The target is a DUF3253 domain-containing protein from Hyphomicrobiales, possibly a single domain of it: MTSAAEIEAQMRQRLLGLDEGRSIDPTELARALAGPDEKVWRRLMGPIRGTAIRLALAGDATILRKGKQADPNDFKGVYRIGRPSEAVE

The starting design is a 64-residue minibinder: SREERKEFLRKLIEIAYDTADRLRPEAERLGKEFGDEALAKAVMDRIEIKYRLLISALEKELEQ

Folding the sequences together gives this model.
């Protein structure tokens, strides 16, 4: 039973520990939260995506596709979650 | 060589991304054509997970 708040806390913790040039695999985050059974953890993929989008819009993460930043408001397909961009003023 | 193996893995990862990206619009088109967009989405959501797992495995291999 994984809440949106728990997902965000774990995502933020992993972002803080992330080495430069590295990113978070959403499926690994899902498995860490829900265990190894795909039928169980795949239910978290939607909530994880929503959390990643919210953090990216807040400037606290980036959405990455093929190693490049994607638009959090308009992306599809396989993605990873990266550190915030250096566009902070 | 190790560098050639890494380049090969990067190319396989790109192929996996490109294939997954090509599949979703086609399934969406068919869902609209046959009046069952929910089924098309459900099938593609499951297929996308398989591609995420494949890409994840290749990316882990790249880190070694």
């Amino acid at each position: 039973m994984t809440s949106a708040a728990e997902i965000e806390a774990q995502m933020r913790q992993r972002l803080l520990g992330l080495d430069e040039g590295r990113s978070i695999d959403p499926t690994e985050l899902a498995r860490a939260l829900a265990g190894p059974d795909e039928k169980v953890w795949r239910r978290l993929m939607g909530p994880i995506r929503g959390t990643a989008i919210r953090l990216a819009l807040a400037g606290d993460a980036t959405i990455l596709r093929k190693g490049k930043q994607a638009d959090p408001n308009d992306f599809k397909g396989v993605y990873r979650i990266g550190r915030p961009s250096e566009a902070v003023e | 060589s190790r560098e050639e193996r890494k380049e090969f893995l990067r190319k396989l990862i790109e192929i996996a991304y490109d294939t997954a990206d090509r599949l979703r619009p086609e399934a969406e088109r068919l869902g609209k054509e046959f009046g069952d967009e929910a089924l098309a989405k459900a099938v593609m959501d499951r297929i996308e997970i398989k591609y995420r797992l494949l890409i994840s495995a290749l990316e882990k291999e790249l880190e070694q």

On one side of the site, target loops present Arg65, Lys66, Gly77 and Val78, with Arg80 on a nearby strand. On the other, target helices carry Thr27, Glu38, Trp41, Arg42 and Met45, with Arg22 and Asp25 in loop positions. The binder's helix 1 meets the first side, while helix 2 spans both. All structures, and all verdicts on whether a swap helps, harms or preserves binding, are computed rather than measured.

## Step 1: Y17Q

The Y17Q variant is predicted to bind less strongly than the running best, here the starting design. In helix 1, binder Tyr17 rests against target Lys66 and Val78. The variant cannot be placed reliably, but glutamine probably lacks the broad surface the ring offers them.

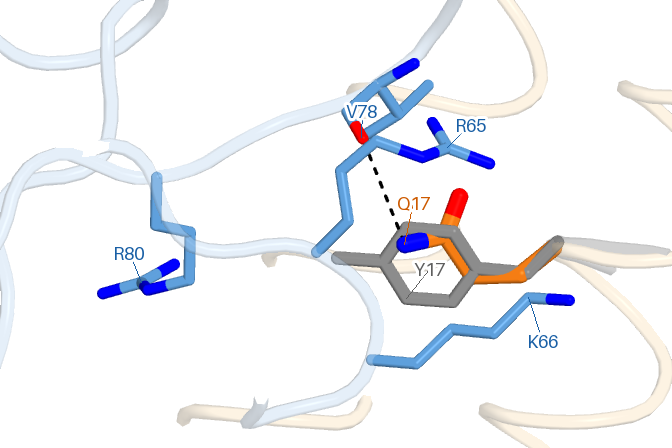
Y17Q, with the old side chain gray, the new one orange, and target Arg65, Lys66, Val78 and Arg80 blue. Only one of the repeated predictions is pictured each time, with dashes for its possible hydrogen bonds; the text goes by what most predictions agree on, which may be fewer bonds.

## Step 2: D21N, E48L, I49M

Together, D21N, E48L and I49M weaken predicted binding. Binder Asp21 forms a salt bridge with target Arg65. On helix 2, Glu48 meets target Gly77, and Ile49 lies against target Trp41, Arg42 and Met45. Neutralizing Asp21 could be costly, but without a dependable model of the complex or separate tests, no single swap can be blamed.

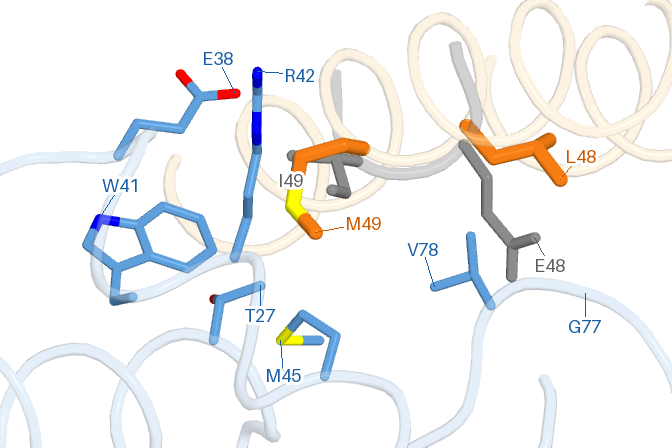
I49M and E48L overlaid on the earlier pose, near target Trp41, Arg42, Met45 and Gly77.

## Step 3: E28K

Carrying E28K, the binder is expected to be about level with the running best, and the swap is not kept. Binder Glu28, in helix 1, pairs with target Lys76, whereas lysine finds no lasting partner. Bridges to target Glu38 and Arg80 also go, perhaps offset by new packing against target Arg65 and Arg22.

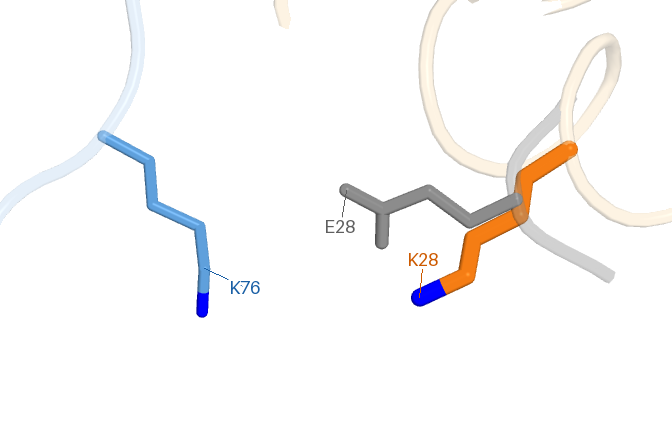
E28K beside target Lys76.

## Step 4: E59K

The E59K variant is modelled as binding less strongly than the running best. Binder Glu59, late in helix 2, pairs with target Arg80. Lysine would put two positive charges together, a plausible penalty, though the variant's placement is uncertain.

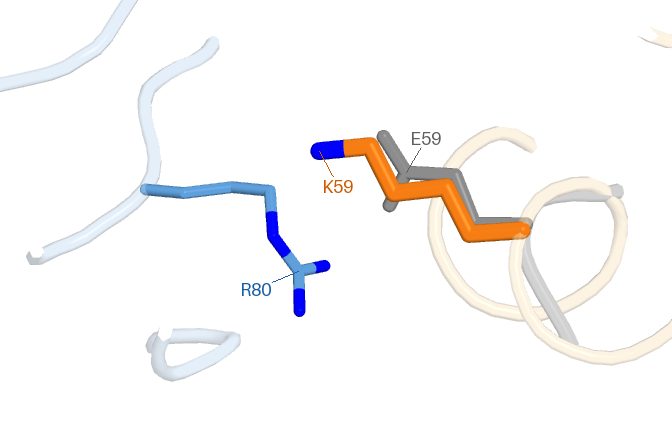
E59K overlaid on the earlier pose, beside target Arg80.

## Step 5: K60R

K60R in helix 2 leaves predicted binding about as it is and is not adopted. Arginine keeps the salt bridge that binder Lys60 makes with target Glu28, so either positive side chain seems to serve.

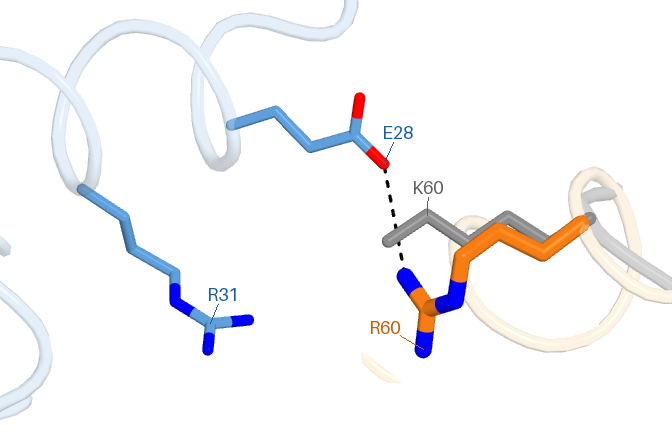
K60R with target Glu28 and Arg31.

## Step 6: E48Q, Y51F, I55F

With E48Q, Y51F and I55F, the design is expected to be a weaker binder than the running best. These helix 2 positions face one target loop: binder Glu48 meets Gly77, Tyr51 grazes Val78, and Ile55 sits against that same valine. The variant has no trustworthy bound structure, leaving the cause open.

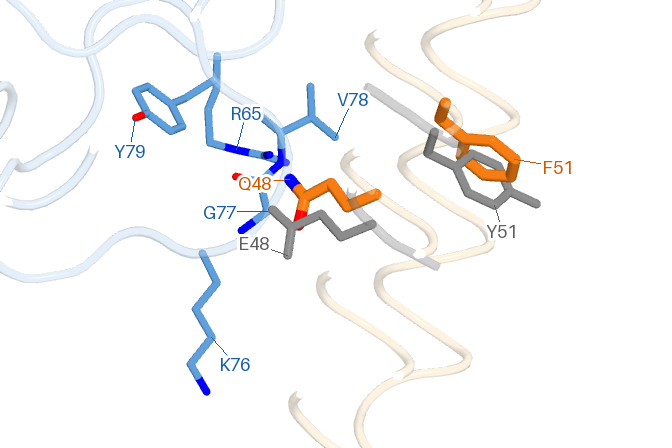
E48Q and Y51F overlaid on the earlier pose, near target Lys76, Gly77, Val78 and Tyr79.

## Step 7: I55F

Assessed alone, I55F also gives weaker predicted binding than the running best. The complex is again uncertain, but a phenyl ring may be too bulky where binder Ile55 meets target Val78. This could account for step 6, without clearing the other swaps there.

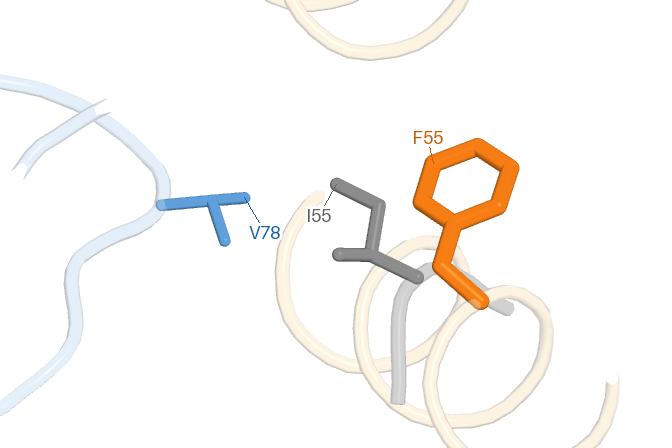
I55F overlaid on the earlier pose, beside target Val78.

## Step 8: R52S

R52S, midway along helix 2, greatly strengthens predicted binding and gives a new running best. Binder Arg52 lies across target Thr27, Met45, Val78 and Tyr79. Serine keeps the Val78 contact and hydrogen bonds to target Asp25 and Arg80, with a backbone hydrogen bond to Arg80 as well. Binder Glu48 now reaches Val78 too. A small, uncharged residue probably lets the helix settle more closely near the positive Arg80.

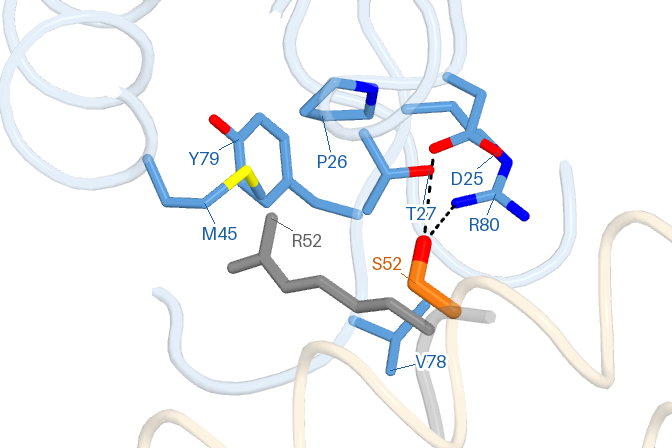
R52S among target Asp25, Thr27, Met45, Val78, Tyr79 and Arg80.

## Step 9: E59Y

Carrying E59Y as well, the binder is predicted to be stronger than the running best and replaces it. Tyrosine trades the salt bridge with target Arg80 for packing against it, and aromatic rings generally suit arginine's flat, charged end. Elsewhere, packing is gained at target Arg65, Asp25 and Arg22, while some is lost at Arg42, Met45 and Val78, so the benefit may not be wholly local.

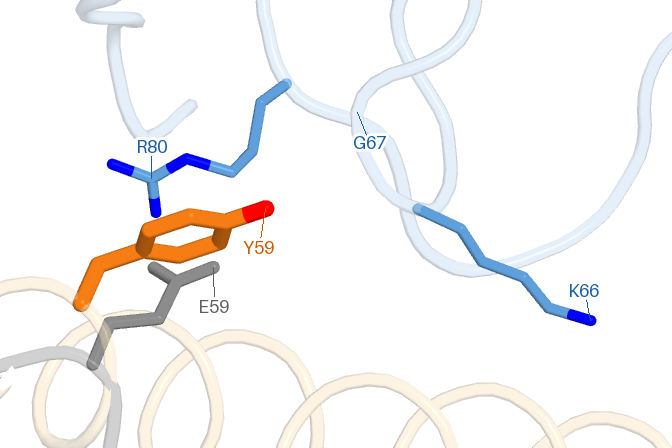
E59Y with target Lys66, Gly67 and Arg80.

## Step 10: A20W

The A20W variant is computed to bind far less strongly than the running best. In helix 1, binder Ala20 only brushes target Val78, and tryptophan adds little beyond a glancing contact with Gly77. Binder Arg46 loses its bridge to target Glu38, and binder Glu48 leaves Val78. The bulky ring may shift the helices, though the contacts hardly explain so large a drop.

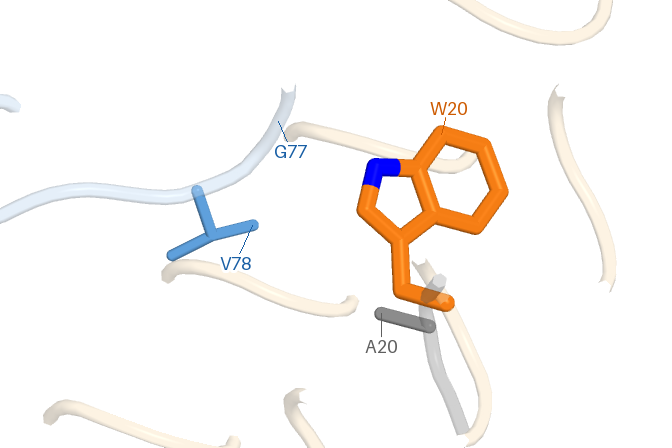
A20W beside target Gly77 and Val78.

## Step 11: D21K, S52I, I55L

D21K, S52I and I55L together sharply weaken predicted binding, and no reliable complex emerges. Lysine reverses the charge facing target Arg65. Isoleucine adds bulk where binder Ser52 by now only skims target Asp25, Thr27 and Val78, and leucine reshapes the side chain against Val78. Any of these could contribute.

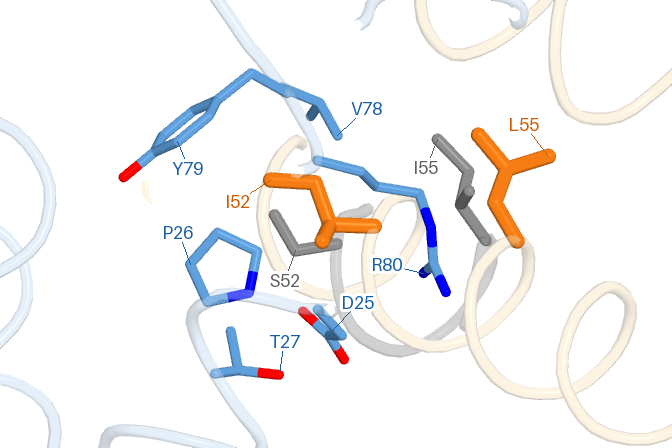
S52I and I55L overlaid on the earlier pose, near target Asp25, Thr27, Val78 and Arg80.

## Step 12: R46D

With R46D, expected binding is little different from the running best, which stays. In helix 2, binder Arg46 pairs with target Glu38 but sits near the positive Arg42. Aspartate pairs with Arg42 but sits near Glu38. Each has an attraction and a repulsion, which may explain the tie.

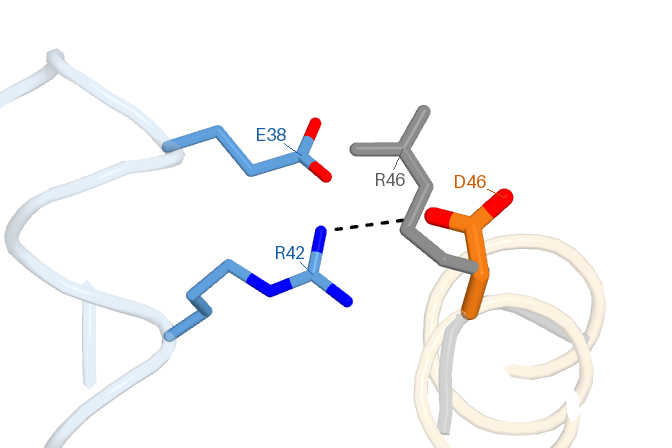
R46D with target Glu38 and Arg42.

## Step 13: R46D, E48T, K50R

The variant combining R46D, E48T and K50R is predicted to bind more strongly than the running best, and all three swaps carry forward. Binder Asp46 again pairs with target Arg42. Binder Arg50 keeps lysine's bridge to target Glu38, although it also nears Arg42. Binder Thr48 retains the contacts with target Gly77 and Val78, and binder Arg24 now reaches Gly77. Since R46D alone is neutral, the gain presumably needs at least one of the other swaps.

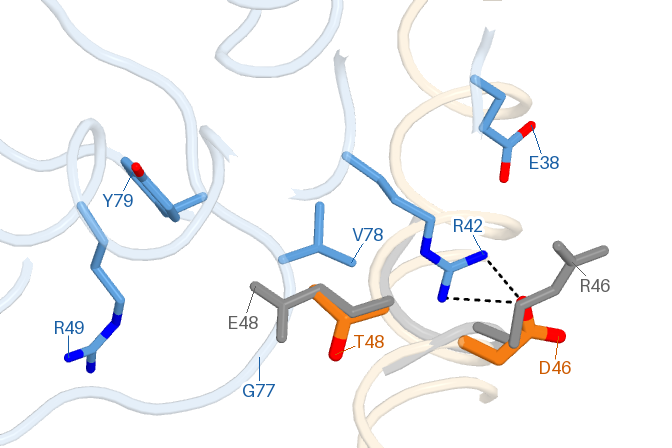
E48T and R46D with target Glu38, Arg42, Gly77 and Val78.

## Step 14: A42E, S56G, E63D

A42E, S56G and E63D, all in helix 2, leave modelled binding roughly unchanged and are not kept. Binder position 42 has no stable target contact either way, and Asp63 preserves the bridge to target Arg22. Gly56 gives up serine's hydrogen bond to target Asp25, so that bond is either dispensable or compensated here.

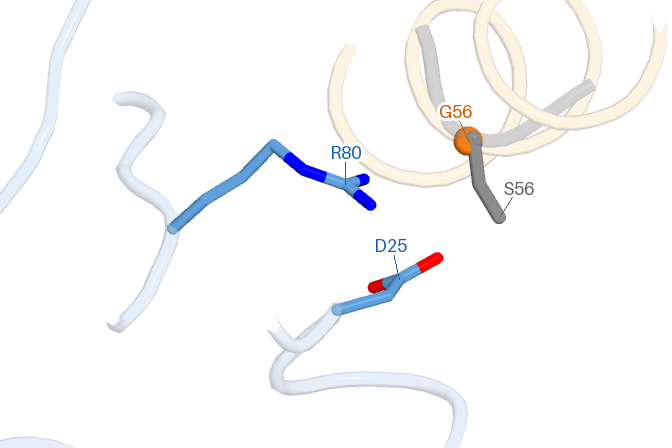
S56G with target Asp25 and Arg80.

## Step 15: I49E

Carrying I49E, the binder is predicted to be weaker than the running best. Binder Ile49 nestles against target Trp41 and Arg42. Glutamate gains a bridge to Arg42 and contact with target Met45, but leaves Trp41 and approaches the negative Glu38. The new bridge apparently cannot repay the repulsion and lost nonpolar packing.

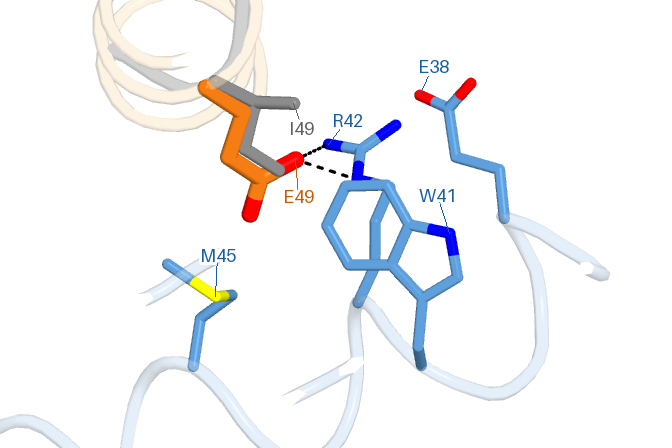
I49E among target Glu38, Trp41, Arg42 and Met45.

## Step 16: D18L, R24Q, R50S

The variant with D18L, R24Q and R50S is computed to bind less strongly than the running best. Binder Leu18 only grazes target Lys66, where aspartate forms a salt bridge. Gln24 loses contact with target Gly77, and Ser50 loses the bridge to target Glu38. The costs of these losses cannot be separated.

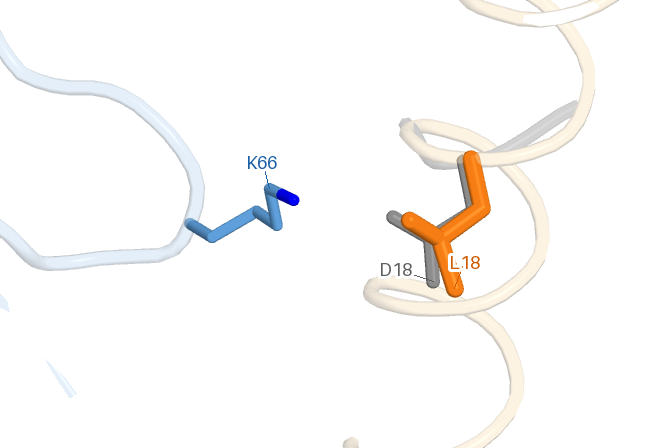
D18L beside target Lys66.

## What this target wants

The best design overall carries R46D, E48T, K50R, R52S and E59Y, and is predicted to bind far better than the start, with a confidently modelled interface: SREERKEFLRKLIEIAYDTADRLRPEAERLGKEFGDEALAKAVMDDITIRYSLLISALYKELEQ

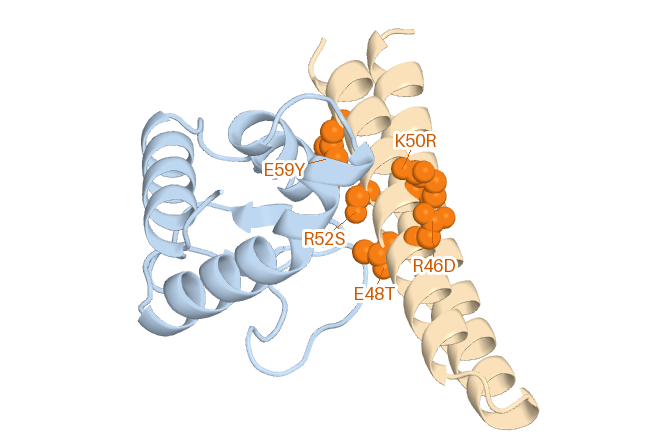
The final complex, with the target pale blue, the binder pale orange and side chains that differ from the start as orange spheres.

Most clearly, the predictions favor a small polar serine over arginine at binder position 52, and tyrosine at 59 against target Arg80. They also favor keeping the binder's nonpolar contacts: aromatic Tyr17 against target Lys66 and Val78, Ile55 against Val78, and Ile49 against Trp41 and Arg42.

Around these, the favored design matches charges. Binder Asp18, Asp21, Asp46 and Glu63 face target Lys66, Arg65, Arg42 and Arg22 respectively, and binder Arg50 faces target Glu38. No single swap shows a benefit for any of these pairs, or for binder Thr48 on the Gly77 loop. Binder positions 28, 46 and 60 tolerate the alternatives tried, as do 42, 56 and 63 when changed together.

The predictions argue against bulky rings at binder positions 20 and 55, glutamine at 17, lysine at 59 and an acid at 49, even though that acid gains a salt bridge.